# Substitutions in a minibinder against a gammaproteobacterial signal transduction protein

Target sequence: MRVDEVMTRNVRTATTETRLEEVAAVMCLNRLSGLPVVDGDDRLVGFVAERDILHYLFPSLDDLMENSGIRDFEQMEQQYGATLGLTVTDVMHKGVVSVSPDTPLLRATSVMVRHKFRRIPVADADGQLVGIVSIGDIHKALFKHNLLNSQQRRAA

Starting minibinder: SLAEALYALYEEFFENESPFAPFLKKTNFEDFDFNADDFTDEQEEILLKMFELMIEYLEKQQQ

A model of the two together, with the target as the first chain:
Amino acid sequence: MRVDEVMTRNVRTATTETRLEEVAAVMCLNRLSGLPVVDGDDRLVGFVAERDILHYLFPSLDDLMENSGIRDFEQMEQQYGATLGLTVTDVMHKGVVSVSPDTPLLRATSVMVRHKFRRIPVADADGQLVGIVSIGDIHKALFKHNLLNSQQRRAA
Amino acid sequence: SLAEALYALYEEFFENESPFAPFLKKTNFEDFDFNADDFTDEQEEILLKMFELMIEYLEKQQQ
Repeated sequence: MRVDEVMTRNVRTATTETRLEEVAAVMCLNRLSGLPVVDGDDRLVGFVAERDILHYLFPSLDDLMENSGIRDFEQMEQQYGATLGLTVTDVMHKGVVSVSPDTPLLRATSVMVRHKFRRIPVADADGQLVGIVSIGDIHKALFKHNLLNSQQRRAA
Repeated sequence: SLAEALYALYEEFFENESPFAPFLKKTNFEDFDFNADDFTDEQEEILLKMFELMIEYLEKQQQ
């Protein structure tokens, strides 16, 4: 089996001009932990994870504790106001690891295991994003294939 | 090839004598619905660990 046989083709993405607050809303509403980032030609240019956004929108508790003597709500409002102007390109990971649509499914699994990815973007030879595949999608495809083979062995 | 070996090991994983039986006992695989349509993030981490163990096993067999 190949990646293109199991990948999701209608991938929810961010663009290079998408603001952080929009990305956070998309992730929250869709229960996503990360989004591929594409340019105007749908070329895969980055990936943004939920933790990257949370770092910018909500300063770490450690930072607040270190400055508790002078920390006030006005300072927090200024920090929030500053992050509203940021785009996904300000926080995204560049150098994205991807697989091709013709990659054998278990080869893609090996890549995902090595990088500890639960999901990996699928890009064509031109670098355009054509899909996304999850480790759950891979398992589901292999499990159904294994179940059908087991039934055929019993019938013989 | 590695892919063919991994597929064969995946089939064996759900049979009576699996090299991963100790792993299944130490995790909540007893309640895991392998035929589910969707998996939570936690369930996908478990699946990722399962494939990691299978790959490591196969790599050791090819020393």

The site on this signal transduction protein spans two helical stretches, Leu106 to Val113 and Ile135 to Arg153, and an intervening segment carrying Arg118 and Arg119. The binder meets it with helix 1, helix 3 and the loop preceding helix 3. All structures and outcomes are computed predictions of the interface, and none has been tested by experiment.

Each design is made from, and compared with, the best so far, called the template. Substitutions are always in the binder, and residues numbered above 100 belong to the target.

## 1. Phe14Val + Asp37Gly

Predicted affinity falls. In the template, Phe14 of helix 1 has no steady partner, while the backbone of loop residue Asp37 hydrogen-bonds to Lys140. The variant cannot be placed reliably on the target, so its contacts offer no explanation.

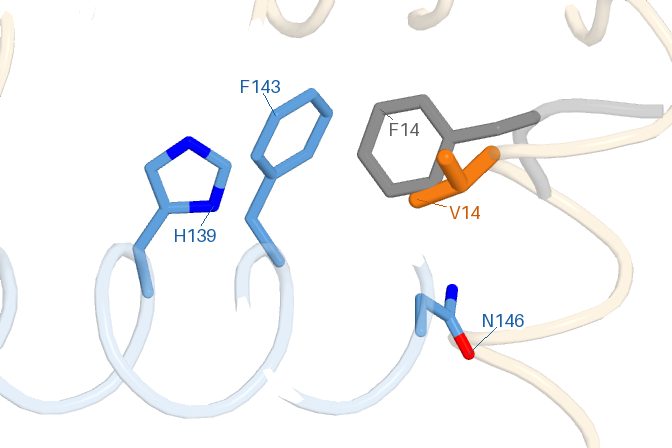
Phe14Val near His139, Phe143 and Asn146, with the old side chain gray, the new one orange and target residues blue. The close-ups each come from a single predicted structure, whose polar contacts are dashed; the description keeps to bonds found in a majority of the models.

## 2. Asp37Tyr + Asp41Glu + Glu44Asn + Leu47Val

This design underperforms badly in silico, and its binding mode is uncertain. In the template's helix 3, Asp41 pairs with Arg118, Glu44 pairs with Arg118 and Arg119, and Leu47 rests against Ile135 and His139. Neutralizing Glu44 and shortening Leu47 may weaken both charged and nonpolar contacts.

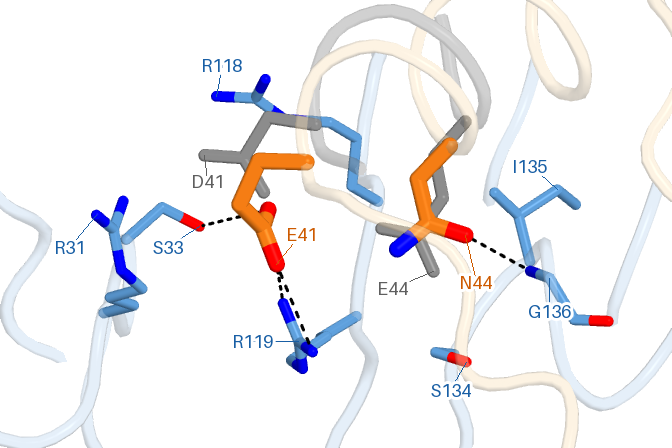
Glu44Asn and Asp41Glu near Arg118, Arg119 and Ser134.

## 3. Phe14Val + Pro22Glu + Glu30Pro

The combination is predicted to stabilize the complex and becomes the template. Val14 touches Phe143 and Asn146, which Phe14 did not, and Tyr10 and Glu44 gain hydrogen bonds to the target backbone at Phe143 and Gly136. Positions 22 and 30 remain outside the interface. A compact side chain may seat helix 1 better, but Val14 also appeared in design 1, so its companions evidently matter.

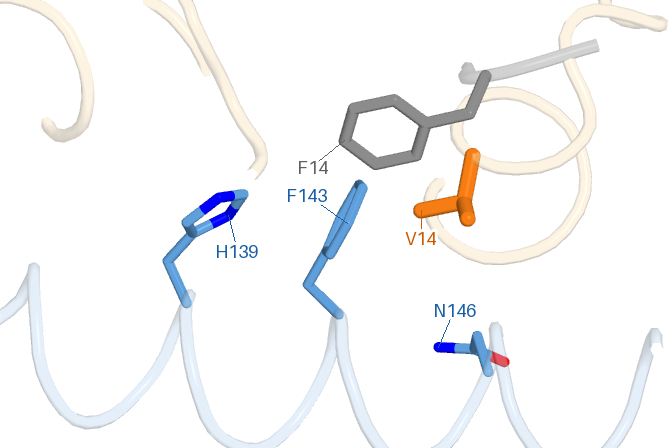
Phe14Val beside His139, Phe143 and Asn146.

## 4. Asn35Tyr + Leu47Met

Predicted affinity drops sharply. Tyr35 keeps the loop's contact with Phe143, and Met47 adds Gly136 to its neighbors Ile135 and His139, while Tyr10 loses its packing against His139. The larger side chains may crowd this target helix.

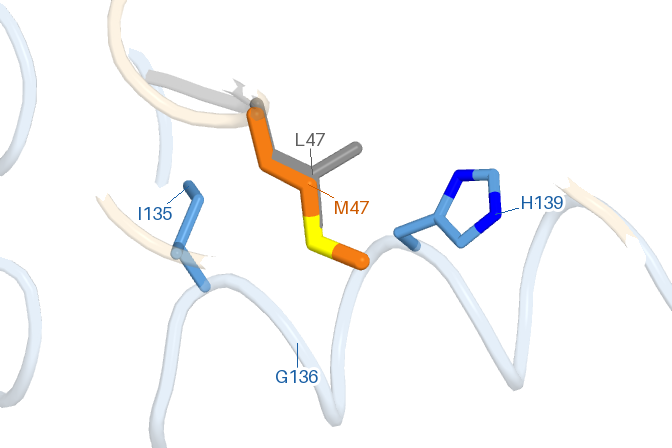
Leu47Met near Ile135, Gly136 and His139.

## 5. Leu6Tyr + Phe34His + Asp41Gly + Glu44Gln

These substitutions are predicted to destabilize the complex severely, and no dependable placement emerges. They alter nonpolar side chains facing Leu106, His139 and Phe143, and remove the charges by which Asp41 and Glu44 pair with Arg118 and Arg119. As in design 2, losing the Glu44 charge is a plausible cause among several.

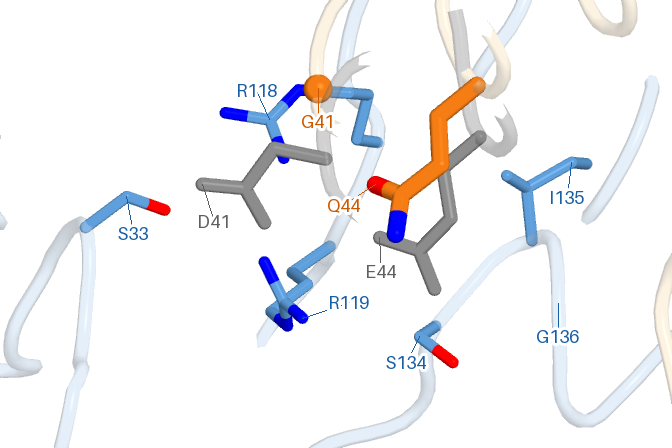
Glu44Gln and Asp41Gly near Arg118, Arg119 and Ser134, with the variant laid onto the template's pose.

## 6. Ala3Glu + Tyr7Leu + Asn35Ala + Glu45Asp

This design outperforms the template in silico and replaces it. Ala3 touched only Leu106, whereas Glu3 also reaches Pro104 and forms a salt bridge with Arg107. Leu7 keeps Leu106 but gives up the tyrosine's contact with Leu142 and hydrogen bonds to His145 and Asn146. Ala35 and Asp45 retain Phe143 and Arg118, respectively. A firmer hold at the start of helix 1 may contribute, though no substitution is isolated.

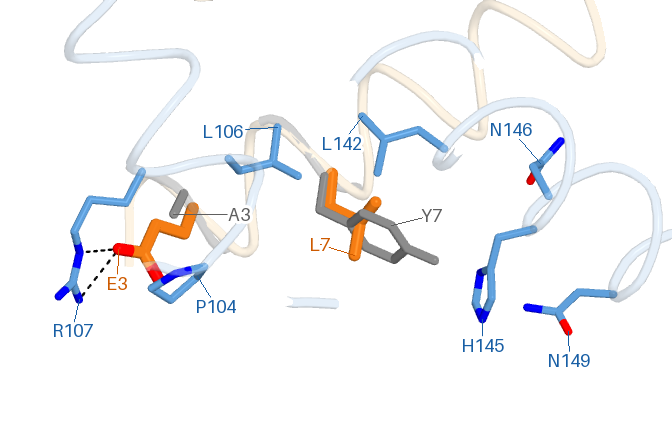
Tyr7Leu and Ala3Glu near Leu106, Arg107, Leu142 and His145.

## 7. Leu6Ile + Asp37Gln + Phe39Met

Predicted affinity declines. Ile6 still meets Leu106, and the backbone of Gln37 still bonds to Lys140. Phe39 lay against His139 and Lys140, whereas Met39 only grazes Gly136 and His139, suggesting that a flat ring covers this surface better than a flexible chain.

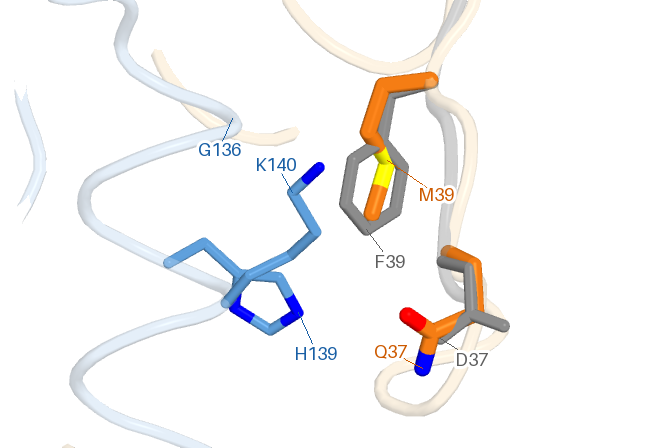
Phe39Met and Asp37Gln near Gly136, His139 and Lys140.

## 8. Glu3Ala + Phe34Tyr + Asp37Ala

The design underperforms in silico. Tyr34 and Ala37 preserve the loop's contacts with His139 and Lys140. Ala3 loses the Arg107 salt bridge and makes only marginal contact with Leu106 and Arg107, the clearest structural loss of the three.

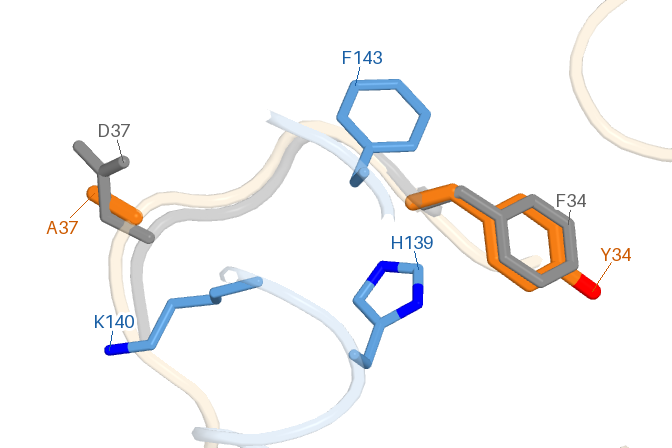
Phe34Tyr and Asp37Ala near His139, Lys140 and Phe143.

## 9. Glu3Phe + Leu6Ile + Glu15Gln + Leu47Glu

A large fall in predicted affinity follows. Phe3 trades Pro104 and Arg107 for His145, and Gln15 loses the salt bridge to Arg153, while Ile6 stays on Leu106. Glu47 hydrogen-bonds to His139 but places a charge beside nonpolar Ile135, which is probably costly. Tyr10 also loses its bonds to the backbone of His139 and Phe143.

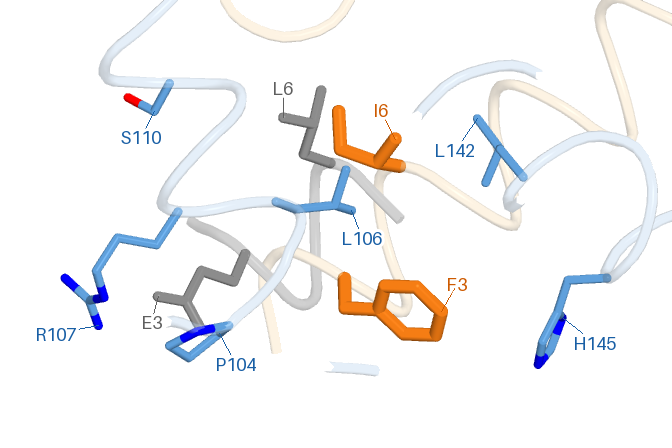
Glu3Phe and Leu6Ile near Leu106, Arg107 and His145.

## 10. Val14Ala + Phe34Tyr

The pair is predicted to destabilize the complex strongly. Tyr34 keeps the His139 contacts, but Ala14 leaves Phe143 and only brushes Asn146, and Tyr10 loses its bond to the Phe143 backbone. Alanine seems too small here, although Tyr34, shared with design 8, may add to the loss.

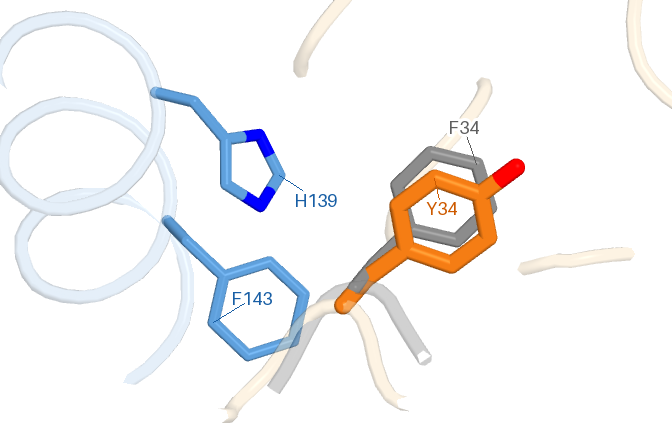
Phe34Tyr beside His139 and Phe143.

## 11. Ala8Pro + Asp38Glu + Asp45Glu + Tyr57Phe

This variant underperforms the template in silico. Glu45 keeps the Arg118 salt bridge, Glu38 loses a faint contact with Lys140, and positions 8 and 57 have no steady partners. Proline lacks a backbone amide hydrogen and may distort helix 1, which would fit Glu3 losing touch with Leu106.

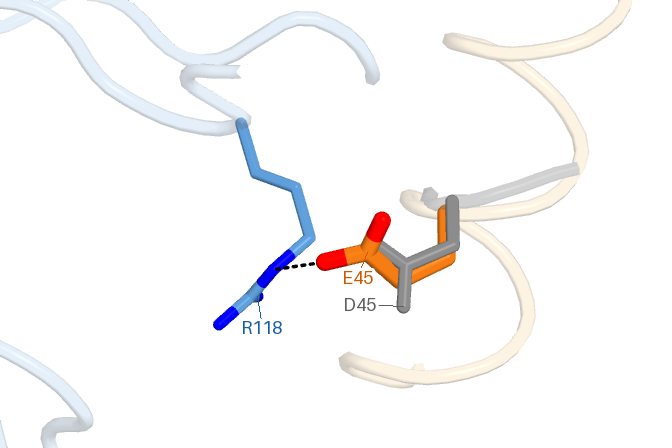
Asp45Glu beside Arg118.

## 12. Glu15Gln + Leu48Lys + Ile55Val

Predicted affinity falls steeply, and the binder shifts on the target. Leu48 occupied a largely nonpolar patch formed by Met112, Val113, Lys116, Phe117 and Ile135, and Ile55 covered Ser110 and Val113. Neither replacement holds a steady contact, and Gln15 loses Arg153. The cost of burying a lysine in that patch probably helps drive the shift.

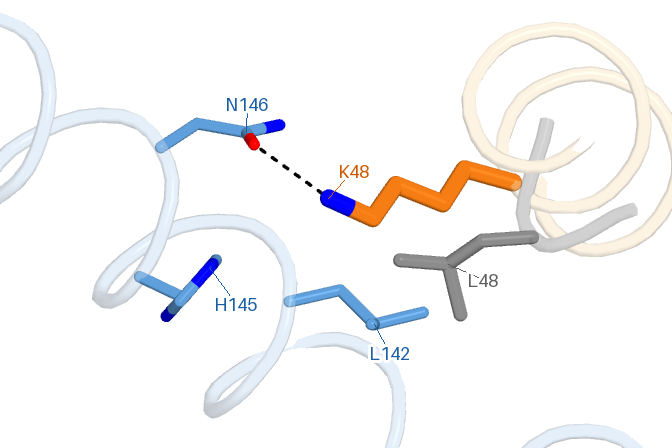
Leu48Lys with Leu142, His145 and Asn146, with the template binder laid onto the new pose.

## 13. Val14Thr + Glu15Arg + Ala36Trp + Asp38Gly

The set is predicted to destabilize the complex. Thr14 keeps Phe143, and both it and Arg15 hydrogen-bond to Asn146, but Arg15 turns the attraction to Arg153 into a likely repulsion. In the loop, positions 36 and 38 lose their light contacts with Lys140, and Asp37 exchanges its backbone bond to that residue for a salt bridge.

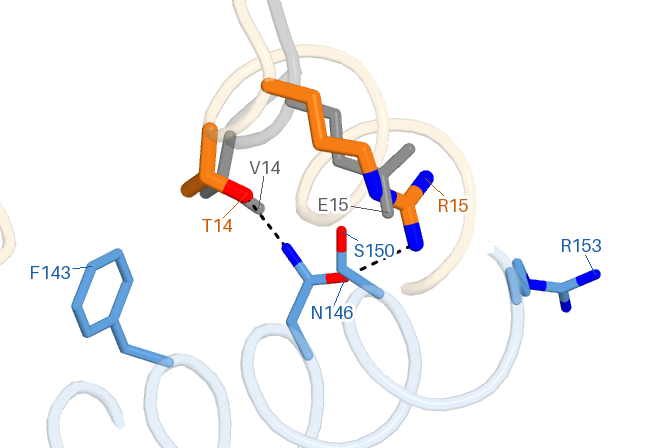
Glu15Arg and Val14Thr near Phe143, Asn146 and Arg153.

## 14. Asp37Gly + Asp38Glu

Predicted affinity is essentially unchanged, and the template stays. Gly37 retains the hydrogen bond to Lys140, as expected for a bond made by the backbone, and Glu38 loses only a marginal contact. Glycine is thus tolerated in this setting, which leaves the result of design 1 unexplained.

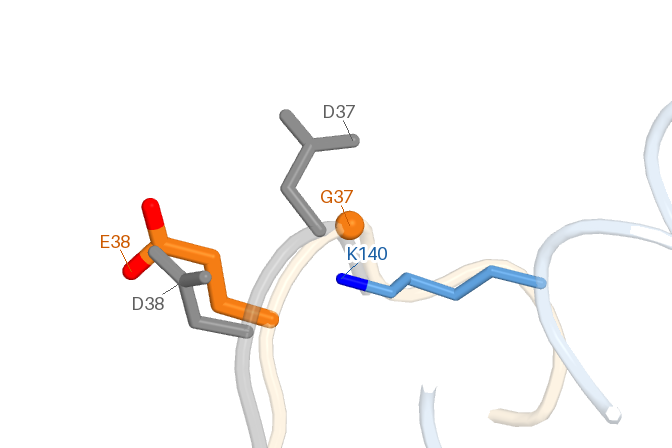
Asp37Gly and Asp38Glu beside Lys140.

## 15. Glu3Asp + Glu15Asn

Predicted affinity rises, and both substitutions enter the template. Asp3 stays against Leu106 and Arg107 without the salt bridge or the Pro104 contact. Asn15 exchanges the Arg153 salt bridge for a hydrogen bond to Asn146. Neither ion pair appears essential, and the shorter side chains may simply fit better, though their contributions cannot be separated.

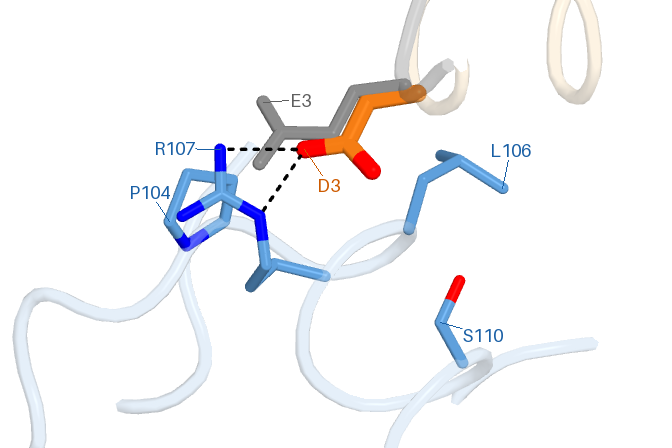
Glu3Asp near Pro104, Leu106 and Arg107.

## 16. Glu11Gln + Asn15Leu + Ala35Ile + Asp41His

The design underperforms by a wide margin in silico. Gln11 gains a hydrogen bond to Asn146, but Leu15 loses one, and Ile35 merely keeps Phe143. His41 reaches the target's Ser33 and retains a backbone bond to Arg118 while giving up the salt bridge. Glu44 also loses its bond to Ser134, so weakened polar contacts are a likely cause.

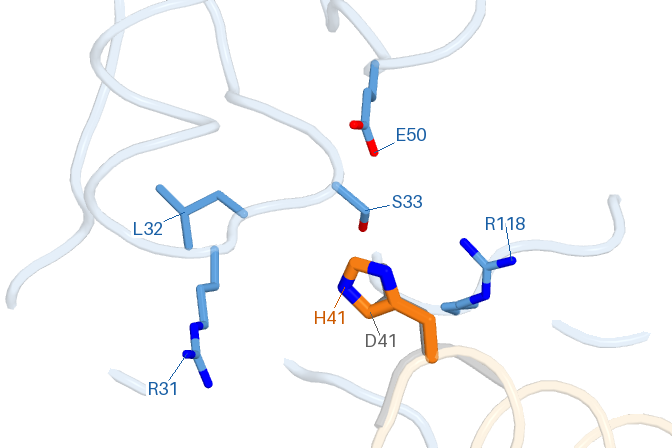
Asp41His near the target's Arg31, Ser33 and Arg118.

## 17. Leu6Ile + Phe51Tyr

The complex is predicted to be much less stable. Ile6 retains Leu106, while Tyr51 keeps Thr109 and Ile135 but loses Leu142, and Tyr10 loses its bond to the Phe143 backbone. The added hydroxyl probably suits this mostly nonpolar pocket poorly. Ile6 may also contribute, as designs 7 and 9 carried it too.

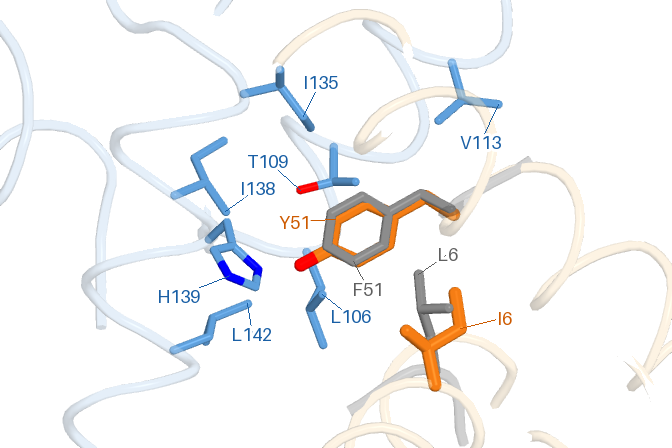
Phe51Tyr and Leu6Ile near Leu106, Thr109, Ile135 and Leu142.

## 18. Glu17Gln + Ala35Phe

Predicted affinity decreases. Loop position 17 has no steady partner before or after, and Phe35 touches Phe143 as alanine did. The contacts do not explain the loss, although designs 4 and 16 also placed bulky residues at position 35.

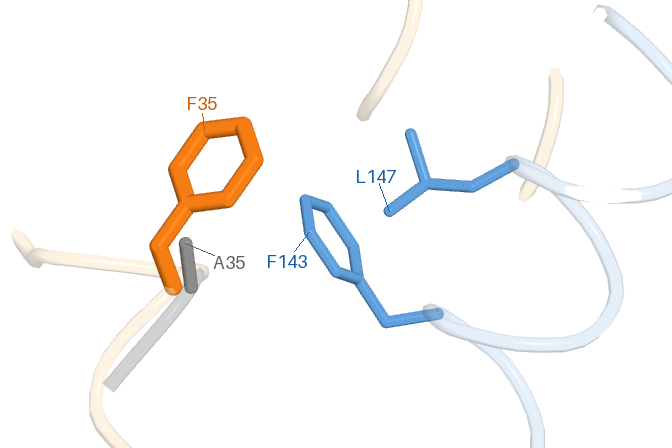
Ala35Phe near Phe143 and Leu147.

## 19. Val14Ala + Phe51Ile + Glu52Arg

This combination underperforms markedly in silico. Ala14 leaves Phe143 and Asn146 for Leu147, Ile51 exchanges Leu142 for Val113, and Arg52 forfeits the salt bridge to Lys116. Tyr10 loses its bonds to the backbone of His139 and Phe143. Smaller side chains at 14 and 51 may leave that target helix less firmly held.

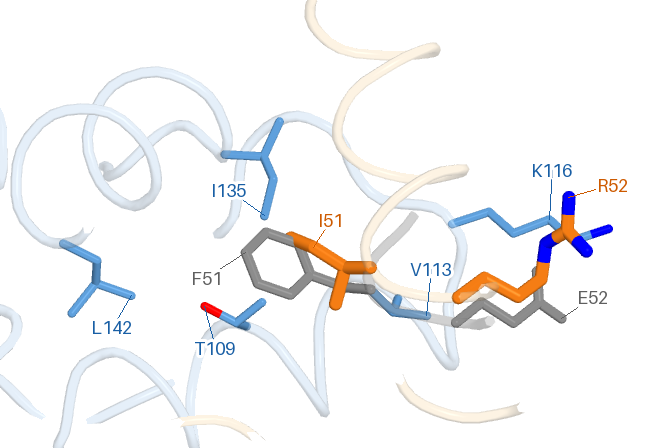
Phe51Ile and Glu52Arg near Val113, Lys116, Ile135 and Leu142.

## The final design

Design 15 is the best overall, combining its own substitutions with those of designs 3 and 6. It far outperforms the starting binder in silico, and its interface is modelled with confidence.

Final sequence: SLDEALLALYEEFVNNESPFAEFLKKTNFPDFDFAADDFTDEQEDILLKMFELMIEYLEKQQQ

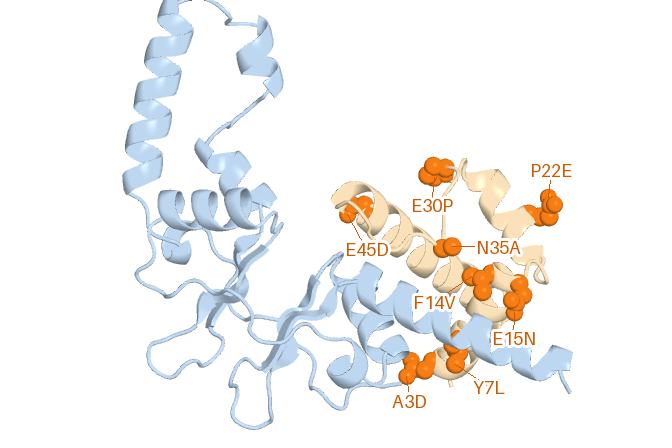
The final complex, with the target pale blue, the binder pale orange and side chains that differ from the start as orange spheres.

## What the predictions favor

Because substitutions came in groups, these preferences are inferences. On helix 3, the predictions favor a nonpolar face: Leu47 against Ile135 and His139, Leu48 in the patch around Val113 and Phe117, Phe51 reaching Leu142, and Ile55 on Val113. Acidic side chains flank it, with Asp41 and Asp45 facing Arg118, Glu44 facing Arg119 and Ser134, and Glu52 facing Lys116.

On helix 1, they favor a small acid at position 3 near Arg107, leucines at 6 and 7 against Leu106, and compact Val14 and polar Asn15 near Asn146. Tyr10 was never replaced, but its hydrogen bonds to the target backbone were lost in several of the poorest designs. In the loop, phenylalanines at 34 and 39 cover His139, and a small residue is preferred at 35. Position 37 bonds through its backbone and can tolerate glycine.

The predictions disfavor charges at 47 or 48, loss of the acids at 41 and 44, and positive charges at 15 or 52, opposite basic target residues. Alanine at 14, replacement of Phe51 and proline at position 8 in helix 1 likewise accompany lower predicted affinity.